Side-chain replacements in a nanobody against Cc-CdtC

The target was the cytolethal distending toxin subunit Cc-CdtC: MKKFFILLFALLSFLKAEPSLDELADFTPMFAIRSLETGISLSPFRKTSKRLEDQNWFLKEIVANDELKARDMHAKDLPFGYVQFISPRGDDICLAVLSEKSFGTKSCKQDLQDGTMQTIFSIIPMTNGSIQIRSLTNGGNQCMSTFPDSSIAIENRFGLGEYLLDRSIVTVLSKLFFFSPAIIEASAIY

The starting nanobody, numbered sequentially along its chain, was: QLQLVESGGGLVQPGGSLRLSCEASGFTVSDNIMGWYRQAPGKQRELVAFISFRGTTRYADSVKGRFTISRDNAKNTVYLQMNSLRPEDTAIYYCAASVTDGYEAKLYWGKGTPVTVSS

Predicted starting complex, target first:
């Protein structure tokens, strides 16, 4: 009877040995950002990484201060706060605006310290549940966008467009994005 | 090879003016974010001014209204016009650029030019 209870207790303990908290944490907070227009993931790693999971992001909220708000032309009109998107390639690898027509990565910490604001975004919810991803790099009047007529190369499909002030305008699909579950087996749709 | 070469630093009286120059090579200043930083003795390096690839300028509060960042695309050069200089502006001034290396933006630095404001 004691040996039977010990075996049963050990079996119950084994059944309670679920996936580690690291596995759940890595899966649960990780997500993809997809264009509503194309379904394509927003990532600089599509050509440069063999790992599909490198196309995903973690989100980190940035505590707004007076300096950050002073650099945002919409700070008093938009209550949505600021974020960085962190790559699973490393906790200091952030999505960054590189130019009008290109994006990449930058050190998350360096960007906060140097004040260039290449990695700082504001997520603007639209009335249909999509988002605009507003960039602070040029004062906050631009958002991530697909180029309407550009389809030659995946890395050239994303850049900056003018931010839409009216959050009810959900027909300009090139400026609309959504969060989706992490890409594990996903491919470039096209 | 990327290079940033600062010039125009020196000794100046309080209330005086200096113009710093930063000549870039290996990349185009108008395609990148260019900036000026400074480091006073015993302090961390701090932002002074930026100019973005759209020409949007930003200034530290301590220099706003006194300093002006500009660029000359034909000379591939960025300037910092420093007016109404104060003793607290004494520092080594560094030109910096946020430049793409592959798909990563990295901050590149010049060697610095010293500025001393004293009577």
């Amino acid at each position: 009877m004691k040996k039977f209870f010990i075996l049963l207790f050990a079996l119950l303990s084994f059944l309670k040995a679920e996936p580690s908290l690291d596995e759940l944490a890595d899966f649960t907070p990780m997500f993809a950002i997809r264009s509503l227009e194309t379904g394509i993931s927003l990532s600089p790693f599509r050509k440069t990484s063999k790992r599909l999971e490198d196309q995903n992001w973690f989100l980190k909220e940035i505590v707004a201060n007076d300096e950050l708000k002073a650099r945002d032309m919409h700070a008093k009109d938009l209550p949505f706060g600021y974020v960085q998107f962190i790559s699973p390639r490393g906790d200091d690898i952030c999505l960054a605006v590189l130019s009008e027509k290109s994006f990449g990565t930058k050190s998350c910490k360096q960007d906060l310290q140097d004040g260039t604001m290449q990695t700082i975004f504001s997520i603007i919810p639209m009335t249909n549940g999509s988002i605009q991803i507003r960039s602070l790099t040029n004062g906050g009047n631009q958002c991530m966008s697909t180029f309407p007529d550009s389809s030659i190369a995946i890395e050239n499909r994303f850049g900056l467009g003018e931010y839409l002030l009216d959050r009810s305008i959900v027909t300009v699909l090139s400026k609309l994005f959504f969060f989706s579950p992490a890409i594990i087996e996903a491919s470039a749709i096209y | 090879q990327l290079q940033l070469v600062e010039s125009g630093g020196g000794l100046v009286q309080p209330g005086g003016s200096l113009r710093l120059s930063c000549e870039a090579s290996g990349f185009t200043v108008s395609d990148n974010i260019m900036g000026w930083y400074r480091q006073a003795p015993g302090k961390q390096r701090e932002l002074v001014a930026f100019i973005s690839f759209r020409g949007t300028t930003r200034y530290a509060d301590s220099v706003k209204g006194r300093f002006t960042i500009s660029r000359d695309n034909a000379k591939n050069t960025v300037y910092l016009q420093m007016n109404s200089l104060r003793p607290e502006d004494t520092a080594i001034y560094y030109c910096a650029a946020s430049v793409t290396d592959g798909y990563e933006a990295k901050l590149y630095w010049g060697k610095g030019t010293p500025v001393t404001v004293s009577s």

All structures and outcomes described here came from computed predictions, not from measurement.

1. The first mutant carried F50Y in CDR2, where Phe50 lay against the target's Gly115 and Thr116. The replacement seemed to diminish predicted affinity, and the starting design remained the parent. No reliable pose emerged, but the added hydroxyl may have been costly to bury.

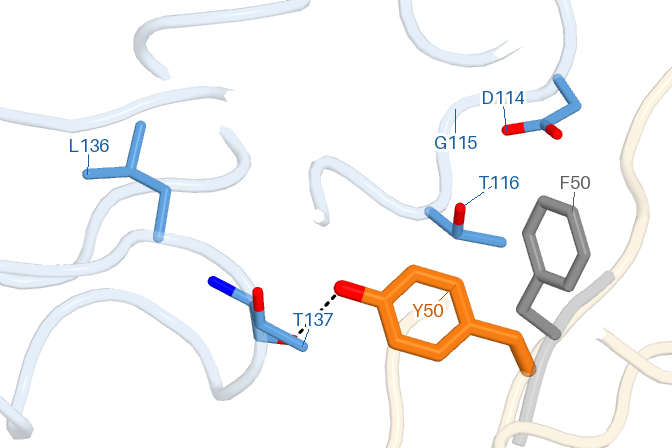
F50Y near target Gly115 and Thr116, with the old side chain gray, the new one orange and target residues blue. Here and below, any dashes link polar atoms that lie close in one sampled model; the discussion ignores those that don't recur across predictions.

2. T100F placed an aromatic ring in CDR3, where Thr100 touched the target's Leu98. According to the model, it probably lowered affinity greatly. The ring's contacts were uncertain; although leucine is a natural partner for phenylalanine, there may have been too little room.

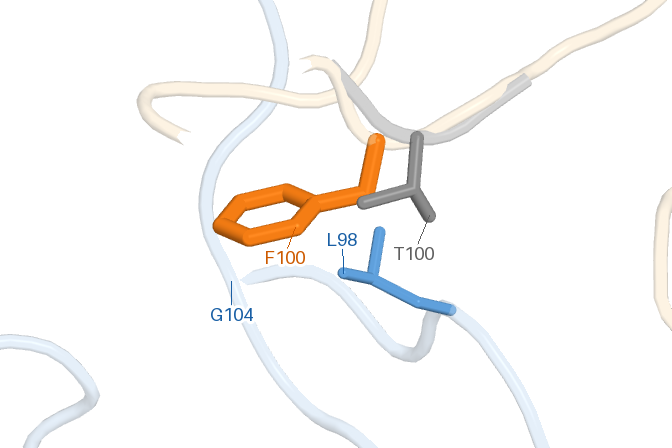
T100F beside target Leu98 and Gly104.

3. T100Y exchanged the same threonine, next to target Leu98, for a ring bearing a hydroxyl. The computed verdict was a severely impaired binder. This mutant also lacked a dependable pose, and retaining a hydroxyl apparently did not compensate for the bulk.

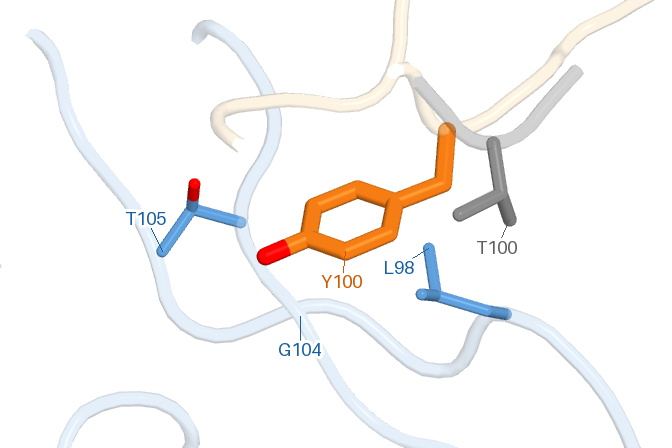
T100Y with target Leu98, Gly104 and Thr105.

4. A105S altered CDR3 at Ala105, which rested on target Lys106 and shared a backbone-to-backbone hydrogen bond with target Thr105. What it produced was much weaker predicted binding. The new contacts could not be assigned. Paired backbones hold side chains close to the target, perhaps too close here for even a hydroxyl.

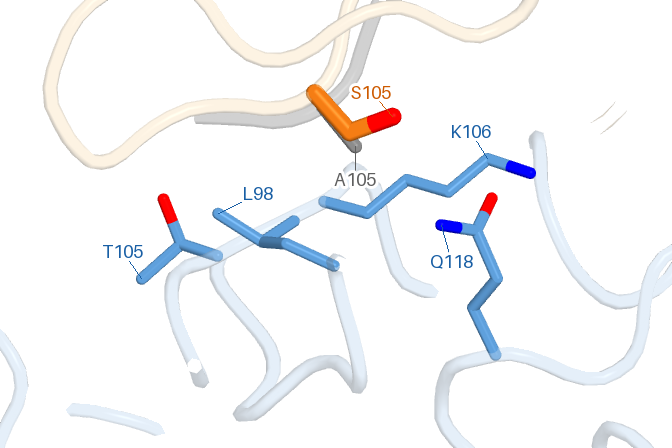
A105S near target Thr105 and Lys106.

5. A105Y put a far larger residue at the same contact with target Thr105 and Lys106. In the calculations, it appeared to compromise binding severely. No trustworthy pose was obtained, though crowding of the paired backbones was a plausible cause.

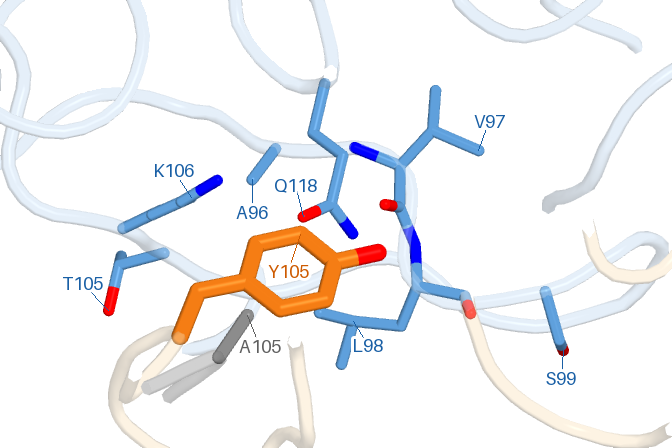
A105Y laid onto the parent's pose, among target Leu98, Thr105, Lys106 and Gln118.

6. F53N removed a CDR2 ring that lay across the target's Val97, Ser99, Glu100, Thr137 and Asn138. Modelled affinity seemed to fall sharply. The mutant could not be placed with confidence, and a small polar amide presumably could not cover so broad a patch.

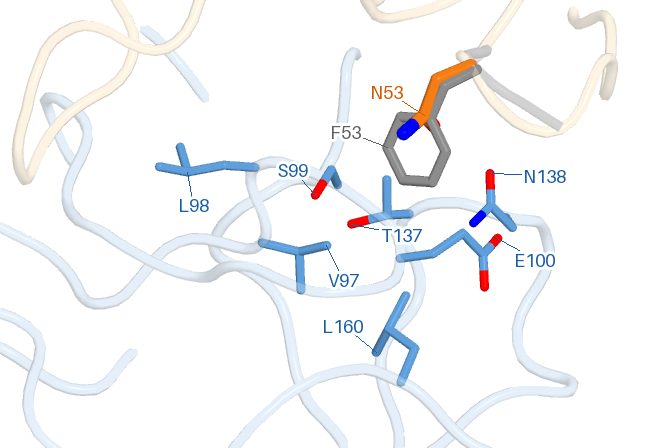
F53N laid onto the parent's pose, near target Val97, Ser99, Glu100, Thr137 and Asn138.

7. L107M changed a CDR3 leucine that leaned on target Asp114. By the model's account, it probably boosted affinity, and this mutant became the parent. Met107 kept that contact and also reached target Lys106 and Gln110, while the nanobody's Thr100 eased away from target Leu98. The longer, flexible chain likely fitted better along the aliphatic parts of these polar residues.

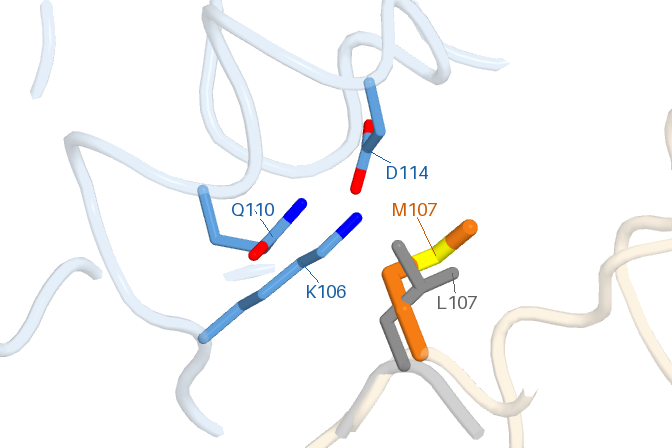
L107M with target Lys106, Gln110 and Asp114.

8. T100L replaced the nanobody's Thr100, which now only grazed target Leu98. The prediction was of a greatly impaired binder, with no well-defined pose. Aliphatic bulk thus fared like aromatic bulk, suggesting that the loop depended on threonine's small size or β-branched shape.

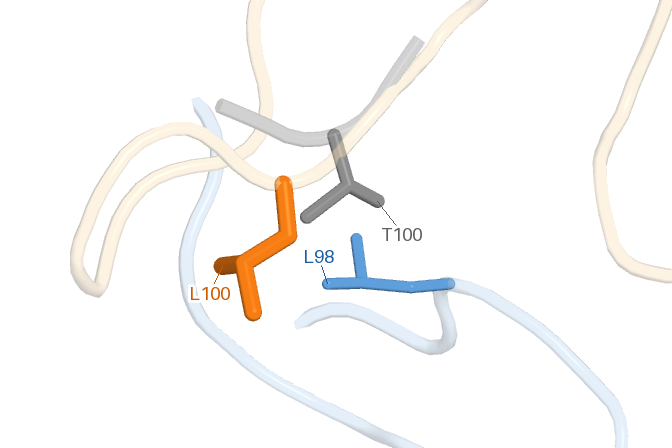
T100L beside target Leu98.

9. A105T introduced a branched side chain at the alanine that met target Thr105 and Lys106. The result was far weaker computed binding. Its geometry was unresolved, but serine, tyrosine and threonine all added both volume and a hydroxyl, so either feature could have been responsible.

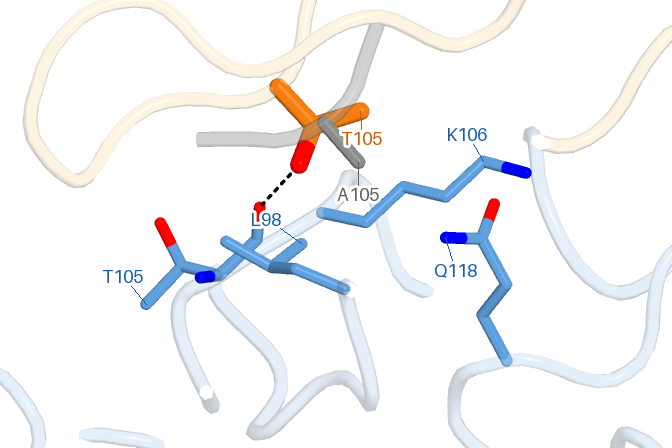
A105T near target Leu98, Thr105, Lys106 and Gln118.

10. E104A shortened a CDR3 glutamate that made only glancing contact with target Thr105. It appeared to compromise predicted binding. Alanine touched the same residue just as lightly, so the contacts did not explain the loss.

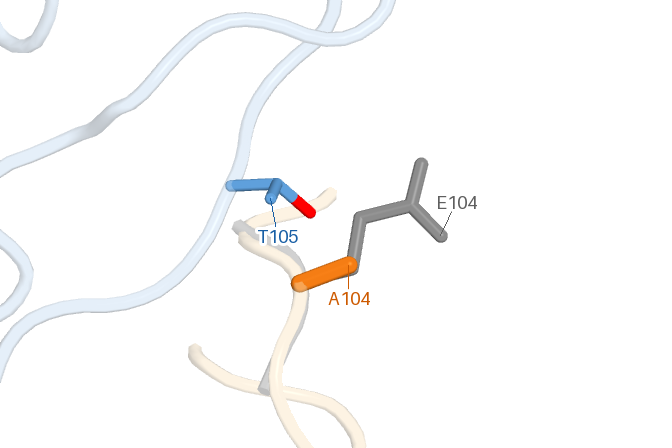
E104A beside target Thr105.

11. R58F replaced a CDR2 arginine that lay against the target's Arg71. It seemed to enhance modelled affinity and joined L107M in the parent. Phe58 still met Arg71, while the nanobody's Met107 lost contact with target Lys106. The gain plausibly came from removing one of two adjacent positive charges and offering the target's arginine an aromatic face.

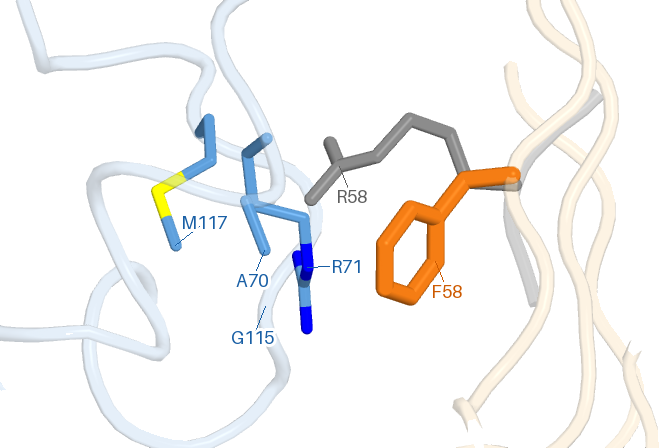
R58F near target Ala70, Arg71 and Met117.

12. Y103F removed the hydroxyl from Tyr103 of CDR3, which touched target Thr48 and bonded through its backbone to target Thr105. In the model, it probably did little to alter affinity, and the parent was retained. Phe103 kept the packing and the bond between backbones, though a second hydrogen bond to Thr105 was lost. The hydroxyl therefore looked dispensable.

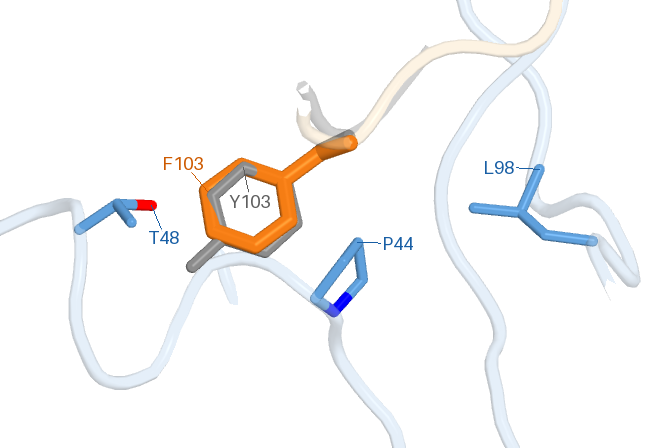
Y103F with target Pro44, Thr48 and Leu98.

13. S98H enlarged a CDR3 serine that hydrogen-bonded to target Gln118. The predicted verdict was a badly impaired binder. His98 lay against target Asp114 and Thr116 instead, and this packing was apparently a poor substitute for the hydrogen bond.

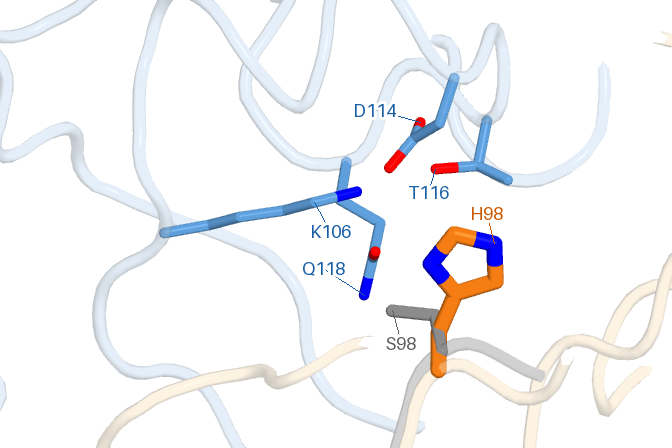
S98H among target Asp114, Thr116 and Gln118.

14. S52T added a methyl group to Ser52 of CDR2, a hydrogen-bond partner of target Asn138. What it yielded was tighter predicted binding, and it was carried into the parent. Thr52 kept the bond and gained no contact that explained the improvement, although branching may have steadied its hydroxyl.

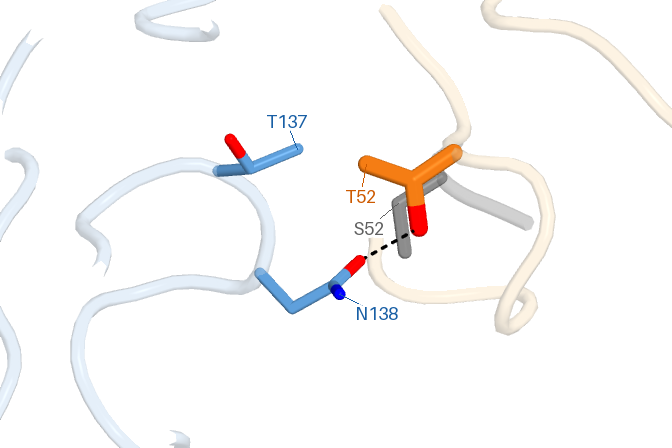
S52T beside target Thr137 and Asn138.

15. S98D put a carboxylate in place of the serine hydroxyl bonded to target Gln118. Computed binding appeared to suffer greatly. No pose was reliable, but the results for histidine and aspartate together suggested a site suited to a small, neutral hydrogen-bonding group.

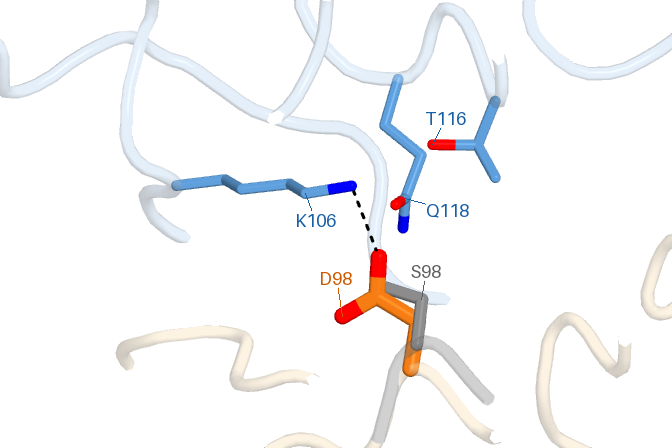
S98D near target Lys106, Thr116 and Gln118.

The best design, L107M/R58F/S52T, ranked far above the start and had a confidently predicted interface: QLQLVESGGGLVQPGGSLRLSCEASGFTVSDNIMGWYRQAPGKQRELVAFITFRGTTFYADSVKGRFTISRDNAKNTVYLQMNSLRPEDTAIYYCAASVTDGYEAKMYWGKGTPVTVSS

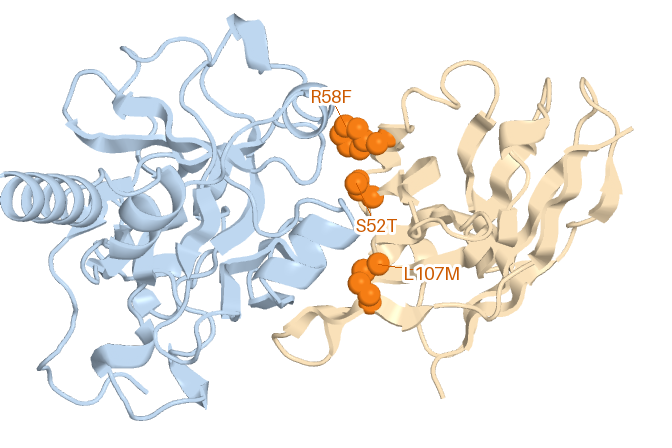
The final complex, with the target pale blue, the nanobody pale orange and side chains that differ from the start as orange spheres.

In CDR2, the predictions favored a broad ring at position 53 over the target patch around Val97 and Thr137, phenylalanine over tyrosine at 50, phenylalanine over arginine at 58, and threonine at 52 to bond with target Asn138. In CDR3, they favored serine at 98 for target Gln118, compact residues at 100 and 105, glutamate over alanine at 104, and flexible methionine at 107. Either ring served at 103, whose backbone joined that of Ala105 in pairing with target Thr105.

Untested nanobody residues also lined the final interface: Arg54 formed salt bridges with target Glu100 and Glu162, Tyr37 bonded to the backbone of target Asp114, and Ile33 covered target Thr116 and Gln118. The changes most strongly disfavored by the predictions were loss of the ring at 53 and larger side chains at 98, 100 or 105.